The target is the archaeal large ribosomal subunit protein eL31.

Target sequence: MSTESKTQTSGMEIVEERVYTIPLKDVKKAPTGKRSNKAVRILREFIAKHMKTENVIIDPAVNERIWMRGIEKPPRRIKVKALKDREGVVEVLLAEE

Starting antibody Fv, numbered sequentially along each chain: VH: EVQLQESGAELMKPGASVKISCKATGYSITDHDMEWIKQRPGHSLEWIGEIDPEKGETYYNEKVKGKVTFTADASSNTAYMQLSSLTSEDSAVYYCARSEFTPAYWGQGTTLTVSS VL: DIELTQSPATLSVTPGDSVSLSCRASQSVHHNLHWYQQKSHESPRLLIKYVDELESGIPSRFSGSGSGTDFTLSINSVETEDFGVYFCQQSSSEPYTFGGGTKLDIK

Modelled complex:
């Protein structure tokens, strides 16, 4: 069930790990100039809901991937690894595959 | 209330083409992608692909490349799937579906029968 | 393509029985596994998304579990309205694929 984080996230013990492929389709509800911001919000809300937390930390690499083609062109889907610690904080990393 | 209404059953001859429609009510089709799924009698479901109706971008299962074309018309709030060069293997029920994260709103299905 | 193998192909039960339906993936789909019910002459109906999240309006007697390659749909105390075919579906990678189905029949 739980695994140790490969980065040893501040001495916190990881108790749950999930990998999700998340469609970012709802960005269309935002103006084109705000779509990458909406994509980050969709990702955060997805993780908060499915891992039952309000404490979601998105790794900069995930954010960089969403913004890779600018503010108007987030990717259609994103694959992430979500690591929940004992305190209920979830860190979201890019999935390596 | 979100609803997807597909066009009626079709009886076609081999080699013909057919265009199946999926009219959305309760939302604008430009707000969500539309997926298409095939089910042959006595078989499981097969994902055909999806269209982004806002940009017209399409993504097809490689197994149907060249057989299927998706289009959408925002003014009529309708998505379309055209199948060409029909064979008996195309006989199936075809569903349109809208998803937030996985298909949750399905059309009633369009039965296509291809026989000589 | 990721192959999903469902077992058994058919389950015959009496209303009130509890059952478990199996779905096995040919490679890991992680938590990207969903369950559908299809009754005769109807469209598929989404039951469970992301392994264990019950879709709104689905009775609590349905539950899901598993991860990676092995997944289970459980129905506690089957009701007559539950008879039909159940499919698993993965969204880990395109093309999305469905299992061959398990038919839940009245004994």
């Amino acid at each position: 069930m739980s695994t140790e984080s490969k980065t040893q996230t501040s001495g916190m013990e990881i108790v749950e790990e999930r990998v999700y492929t998340i469609p970012l389709k709802d960005v269309k509800k935002a103006p084109t100039g705000k779509r990458s911001n909406k994509a980050v919000r969709i990702l955060r809300e997805f993780i908060a809901k499915h891992m039952k937390t309000e404490n979601v930390i998105i790794d900069p690499a995930v954010n960089e991937r969403i913004w890779m083609r600018g503010i108007e062109k987030p990717p259609r889907r994103i694959k992430v690894k979500a690591l929940k610690d004992r305190e209920g904080v979830v860190e979201v990393l890019l999935a390596e595959e | 209330e979100v609803q997807l209404q597909e066009s009626g059953a079709e009886l076609m001859k081999p080699g013909a083409s057919v265009k199946i429609s999926c009219k959305a009510t309760g939302y604008s089709i430009t707000d969500h992608d539309m997926e298409w799924i095939k089910q042959r009698p006595g078989h499981s479901l097969e994902w055909i692909g999806e269209i982004d109706p806002e940009k017209g971008e399409t993504y097809y299962n490689e197994k149907v490349k060249g057989k299927v074309t998706f289009t959408a018309d925002a003014s009529s709030n309708t998505a379309y799937m055209q199948l060409s060069s029909l064979t008996s293997e195309d006989s199936a029920v075809y569903y349109c579906a809208r998803s937030e994260f996985t298909p949750a709103y399905w059309g009633q299905g369009t039965t296509l029968t291809v026989s000589s | 393509d990721i192959e999903l193998t469902q077992s058994p192909a058919t389950l015959s039960v009496t209303p009130g029985d509890s059952v478990s339906l199996s779905c096995r993936a040919s490679q890991s789909v992680h938590h990207n596994l969903h369950w559908y019910q299809q009754k005769s002459h109807e469209s598929p109906r989404l039951l469970i998304k992301y392994v264990d999240e019950l879709e709104s309006g689905i009775p609590s007697r349905f539950s899901g579990s598993g991860s990676g390659t092995d997944f289970t749909l459980s129905i506690n105390s089957v009701e007559t309205e539950d008879f039909g075919v159940y499919f698993c579906q993965q969204s880990s990678s395109e093309p999305y694929t469905f299992g061959g189905g398990t038919k839940l029949d009245i004994k």

All effects on binding described here, like the structures behind them, are computed predictions and not laboratory measurements.

The first mutant carries light-chain H30D, which is computed to be favorable against the starting design. In CDR-L1, His30 packs on target Val19. Asp30 keeps that contact and adds a salt bridge to target Lys79, the likely source of the gain. This mutant becomes the reference.

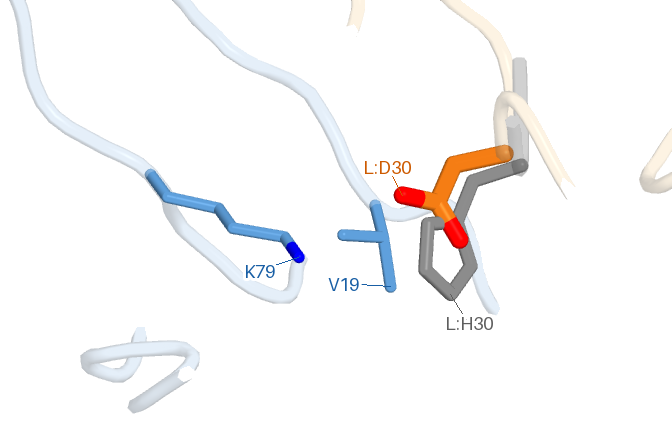
Light-chain H30D beside target Val19 and Lys79, with the old side chain gray, the new one orange and target residues blue. Only one of the repeated predictions is pictured each time, with dashes for its possible hydrogen bonds; a bond that most other predictions lack is treated as absent in the text.

Heavy-chain D33E with light-chain H31L and E53L is computed to be unfavorable. Heavy-chain Glu33, in CDR-H1, trades a salt bridge to target Lys28 for one to Arg76. Both light-chain leucines preserve the packing but give up a polar partner: target Arg18 at position 31, and target Lys52 at position 53 in CDR-L2. Any of these changes could be responsible, and the reference stays.

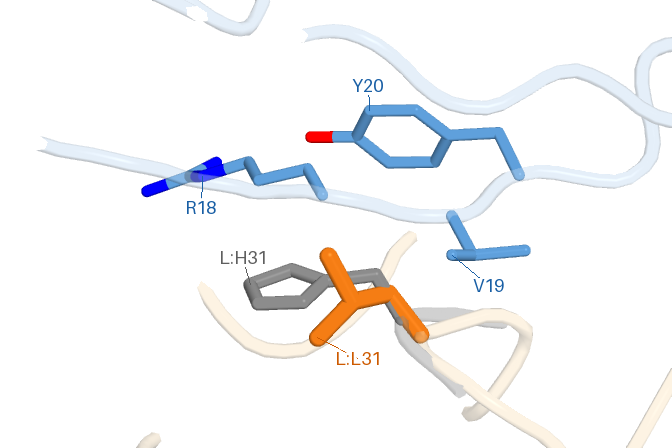
Light-chain H31L with target Arg18, Val19 and Tyr20.

Combining heavy-chain Y59W and F101E with light-chain E94D is computed to be neutral, so none is kept. Heavy-chain Phe101, in CDR-H3, lies against target Ile22, Pro23, Ile42 and Phe46. Glutamate retains only Phe46 of these, but gains a salt bridge to target Lys49 and a hydrogen bond to His50, which may offset the lost hydrophobic contact. The other two positions keep their partners.

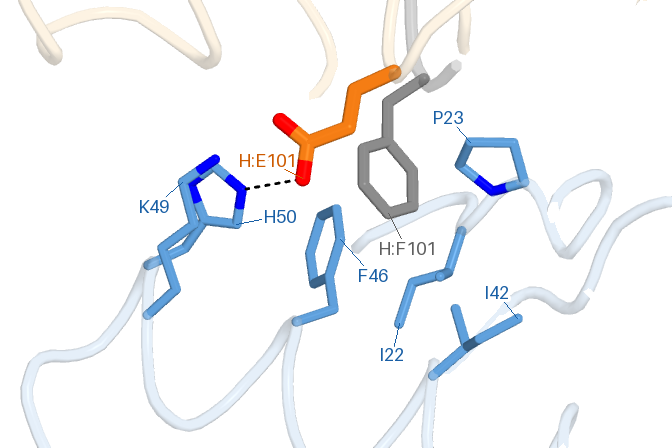
Heavy-chain F101E with target Ile22, Pro23, Ile42, Phe46, Lys49 and His50.

For heavy-chain S99Y with light-chain Y50V and D52Q, the computed effect is strongly unfavorable. In CDR-L2, Tyr50 spans target Tyr20, Phe46 and His50, whereas valine reaches only Tyr20. Light-chain Gln52 loses the aspartate's salt bridge to target Arg18. Heavy-chain Tyr99 finds target Pro23, but nearby Phe101 slips off target Ile22. The lost packing and charge pairing probably both matter.

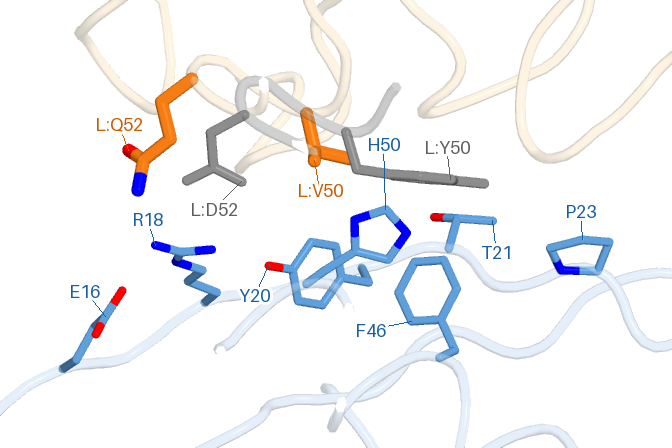
Light-chain Y50V and D52Q near target Arg18, Tyr20, Phe46 and His50.

On its own, light-chain E94D is computed to make no real difference, and the reference is unchanged. Either acid at this CDR-L3 position forms salt bridges with target Arg76 and Arg77, whose long, flexible side chains can presumably accommodate both lengths.

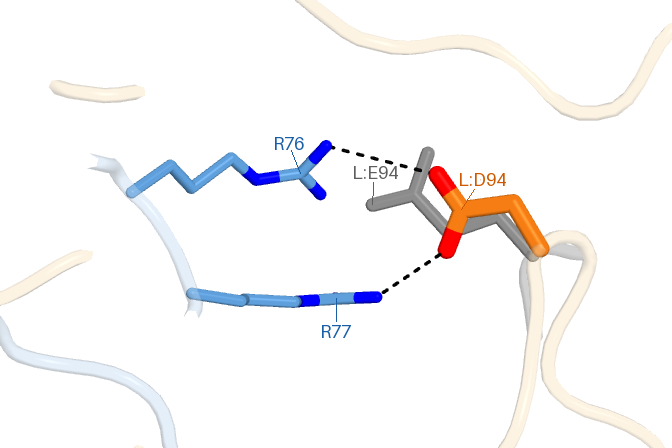
Light-chain E94D with target Arg76 and Arg77.

A mutant with heavy-chain D33E and light-chain D30T and Y96D is computed to be highly unfavorable. Heavy-chain Glu33 again leaves target Lys28, this time pairing with Lys25. Light-chain Thr30 hydrogen-bonds to the backbone of target Val19 but forfeits the Lys79 salt bridge. In CDR-L3, Asp96 replaces the tyrosine's packing and hydrogen bond on target Arg77 with a salt bridge. The new pairings apparently do not repay the losses.

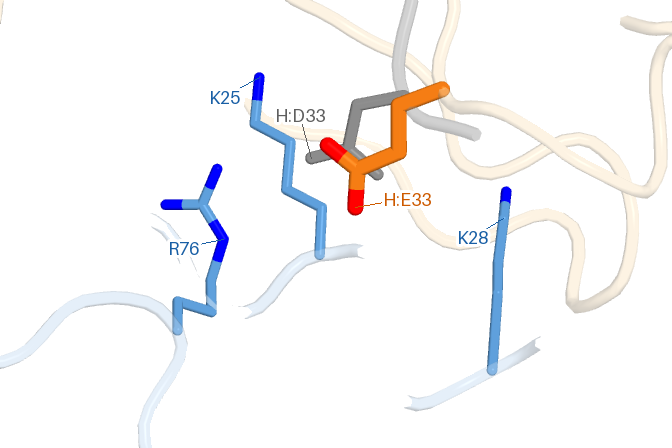
Heavy-chain D33E among target Lys25, Lys28 and Arg76.

Three tyrosine edits, heavy-chain E54Y and light-chain D30Y and H31Y, are together computed to be very unfavorable. In CDR-H2, Tyr54 packs on target Lys28 and Arg35, with a hydrogen bond to Arg35 where there was a salt bridge. Light-chain Tyr30 likewise exchanges its salt bridge to target Lys79 for packing, and hydrogen-bonds to target Glu97. Light-chain Tyr31 loses the hydrogen bond to target Arg18. This mutant cannot separate the three effects.

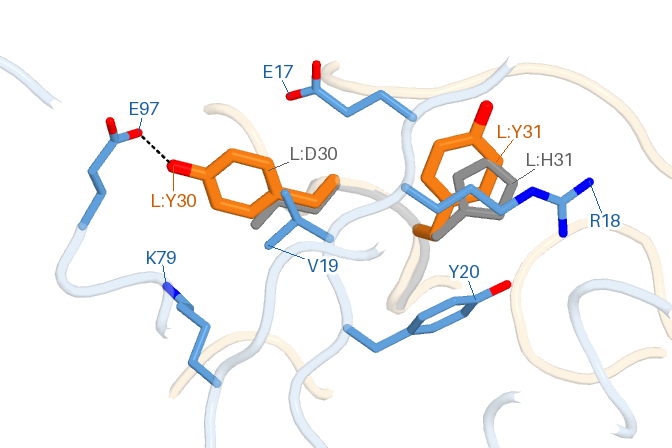
Light-chain H31Y and D30Y near target Arg18, Val19, Tyr20, Lys79 and Glu97.

The single edit heavy-chain F101L is computed to be unfavorable. Leucine leaves target Ile22, Ile42 and Phe46 and settles against Thr21, Pro23 and Arg77. Heavy-chain Glu35 and Glu50 also lose their salt bridges to target Lys25. Hydrophobic character alone seems insufficient here: both phenylalanine and the earlier glutamate reach target Phe46, and leucine does not.

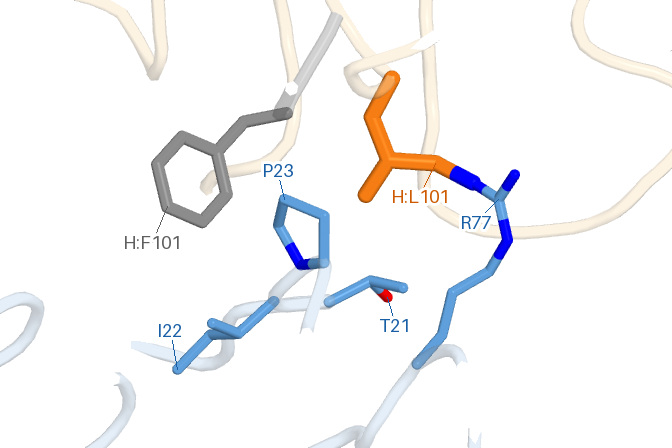
Heavy-chain F101L with target Thr21, Ile22, Pro23 and Arg77, the old binder overlaid on the new pose.

Swapping neighbors through light-chain D30H and H31D is computed to be strongly unfavorable. Light-chain His30 gives up the salt bridge to target Lys79. Light-chain Asp31 keeps the packing on target Arg18 and Tyr20, but loses the hydrogen bond to Arg18 and forms no salt bridge in return. The loop has the same composition as before, so the acid's placement appears to matter.

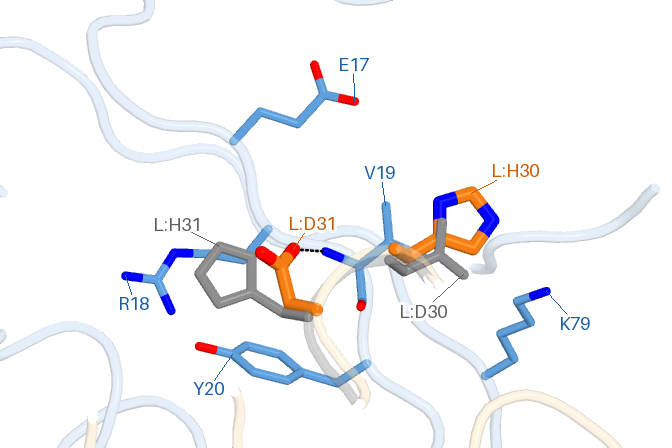
Light-chain H31D and D30H near target Arg18, Val19, Tyr20 and Lys79.

With heavy-chain F101A and light-chain Y50A and E94R, the computed result is severely unfavorable. The complex cannot be modelled reliably, so any explanation rests on the old contacts. The alanines remove both rings that pack on target Phe46, and light-chain Arg94 puts a positive charge where an acid paired with target Arg76 and Arg77.

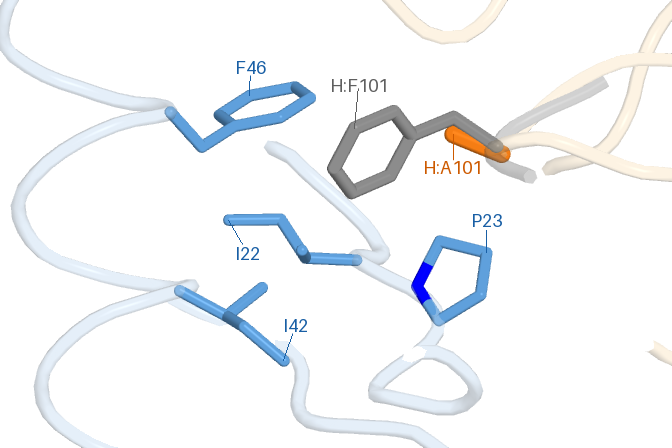
Heavy-chain F101A overlaid on the earlier design's pose, with target Ile22, Pro23, Ile42 and Phe46.

Heavy-chain E54D paired with light-chain Y50R is also computed to be very unfavorable, again without a dependable binding arrangement. The shorter acid may struggle to reach target Arg35. The arginine is the more drastic edit, replacing the ring against target Tyr20, Phe46 and His50 with a positive charge near an already basic surface, though neither edit is tested alone.

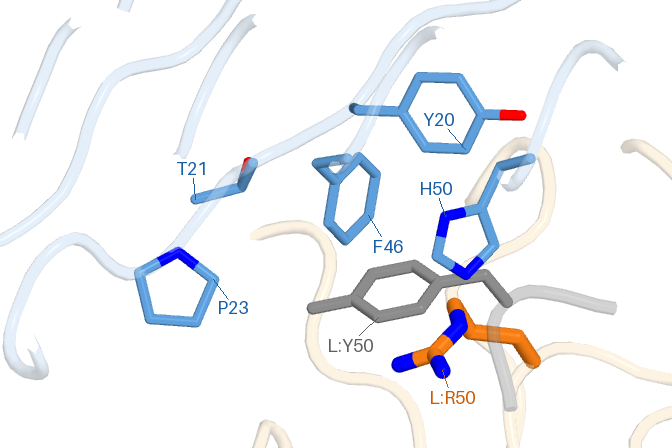
Light-chain Y50R near target Tyr20, Phe46 and His50.

Light-chain E53S together with E94D is computed to be favorable and becomes the reference. Light-chain Ser53 hydrogen-bonds to target His50, giving up the glutamate's packing and its salt bridge to target Lys52. Light-chain Asp94 still pairs with target Arg76 and Arg77. Since E94D alone is neutral, the serine or the combination probably accounts for the gain. Its local contacts do not explain why, although heavy-chain His32 and Asp33 gain polar contacts with target Lys29 and Lys25, respectively.

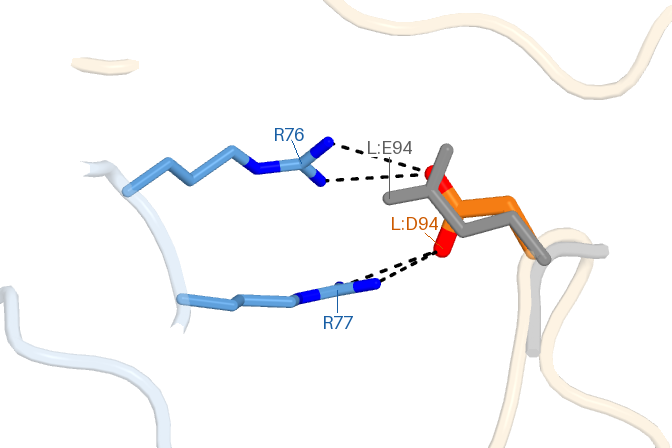
Light-chain E94D beside target Arg76 and Arg77.

The light-chain edits N32D, Y50S and Y96N are computed to be highly unfavorable. In CDR-L1, Asp32 preserves the asparagine's contacts with target Tyr20 and Thr21. Light-chain Ser50, however, only grazes the residues that tyrosine covered, and Asn96 no longer holds target Arg77. The antibody shifts on the target, plausibly because two supporting rings are gone.

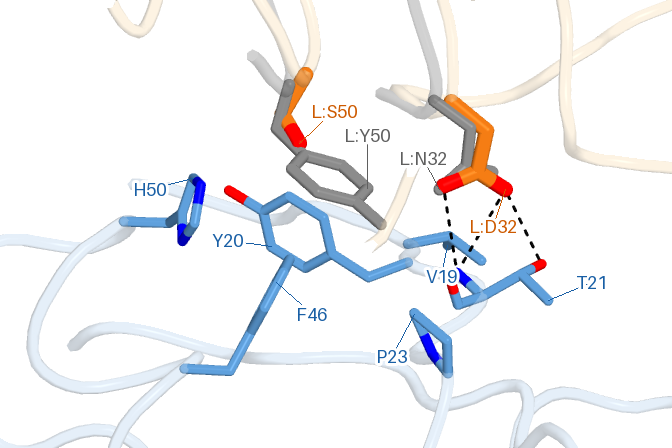
Light-chain N32D and Y50S near target Tyr20, Thr21, Phe46 and His50.

For heavy-chain D33N and P53T with light-chain S53F, the computed effect is favorable, and all three enter the reference. Heavy-chain Asn33 gives up salt bridges to target Lys25 and Lys28, but still packs on the former and hydrogen-bonds to the latter. Heavy-chain Thr53, in CDR-H2, adds a hydrogen bond to target Lys28 that proline cannot make. Light-chain Phe53 exchanges the serine's hydrogen bond for packing on target Lys49 and His50. The gain may come from either site or both.

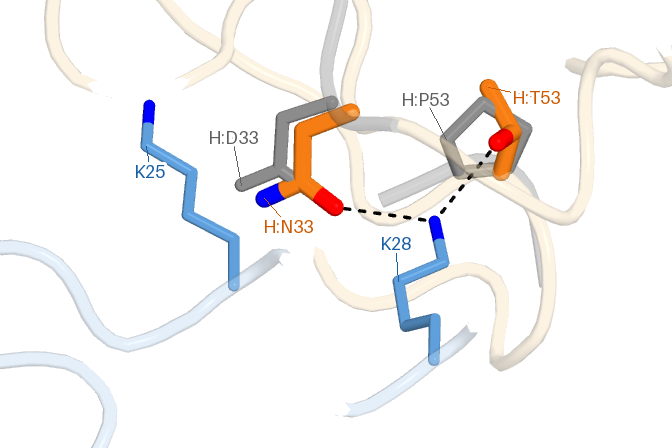
Heavy-chain D33N and P53T with target Lys25 and Lys28.

Heavy-chain H32Y and D52L with light-chain S92G are computed to be neutral and are not retained. Heavy-chain Tyr32 packs on target Val27 in place of the histidine's contacts with Asp26, Lys28 and Lys29. Heavy-chain Leu52 trades a salt bridge to target Lys28 for packing on Lys25. Light-chain position 92 remains marginal to target Thr21. New backbone hydrogen bonds from CDR-H1 to the target may compensate for the losses.

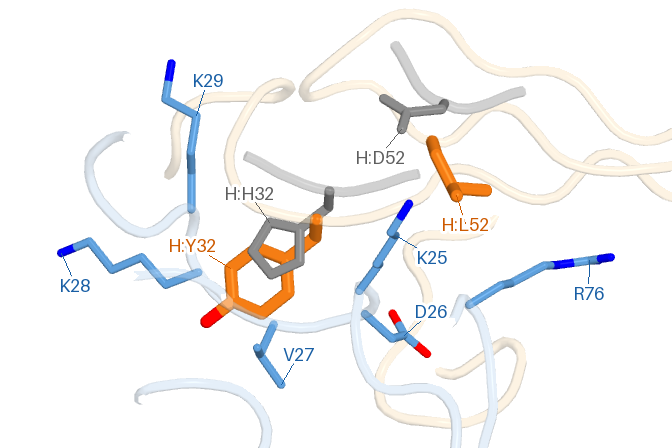
Heavy-chain H32Y and D52L near target Lys25, Asp26, Val27, Lys28 and Lys29.

Light-chain D30Y, H31Y and D94E are computed to leave binding about the same, so the reference stands. Light-chain Tyr30 packs on target Lys79 without a salt bridge, Tyr31 reproduces the histidine's contacts, and Glu94 keeps both target arginines paired. Tolerance of these tyrosines casts suspicion on heavy-chain E54Y in the earlier triple-tyrosine mutant, although the backgrounds differ.

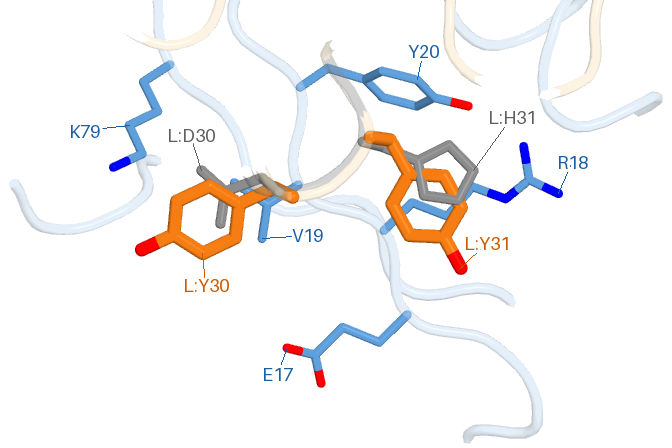
Light-chain H31Y and D30Y with target Arg18, Val19, Tyr20 and Lys79.

The best design overall carries heavy-chain D33N and P53T and light-chain H30D, E53F and E94D. It is computed to be far more favorable than the start, with a confidently modelled interface.

Final sequence: VH: EVQLQESGAELMKPGASVKISCKATGYSITDHNMEWIKQRPGHSLEWIGEIDTEKGETYYNEKVKGKVTFTADASSNTAYMQLSSLTSEDSAVYYCARSEFTPAYWGQGTTLTVSS VL: DIELTQSPATLSVTPGDSVSLSCRASQSVDHNLHWYQQKSHESPRLLIKYVDFLESGIPSRFSGSGSGTDFTLSINSVETEDFGVYFCQQSSSDPYTFGGGTKLDIK

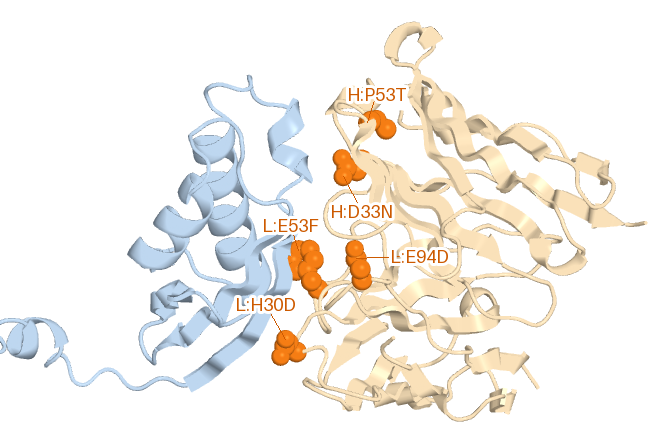
The final complex, with the target pale blue, the binder pale orange and side chains that differ from the start as orange spheres.

On this target, the predictions favor an aromatic center ringed by acidic and polar side chains. Heavy-chain Phe101 covers target Ile22, Pro23, Ile42 and Phe46, and light-chain Tyr50 covers target Tyr20, Phe46 and His50. Light-chain Phe53 extends the packing to target Lys49, while light-chain residues 31 and 32 hold the target strand from Arg18 to Thr21.

Around that center, the favored design sets heavy-chain Glu35 and Glu50 against target Lys25, heavy-chain Glu54 against target Arg35, and light-chain Asp52 against target Arg18. Light-chain 94 accepts either acid for target Arg76 and Arg77. Aspartate at light-chain 30, facing target Lys79, is the only gain isolated by a single edit, though tyrosine is tolerated there in one background. More negative charge is not always preferred: neutral hydrogen-bonding side chains at heavy-chain 33 and 53 suit target Lys28 in the best design.

The predictions argue against leucine at heavy-chain 101 and against moving the light-chain acid from position 30 to 31. They also discourage glutamate at heavy-chain 33, added arginines, and replacing heavy-chain Glu54 or light-chain Tyr96, though these are seen only in combinations. The most consistent warning concerns light-chain Tyr50: every mutant that replaces it, always alongside other edits, is computed to be strongly unfavorable.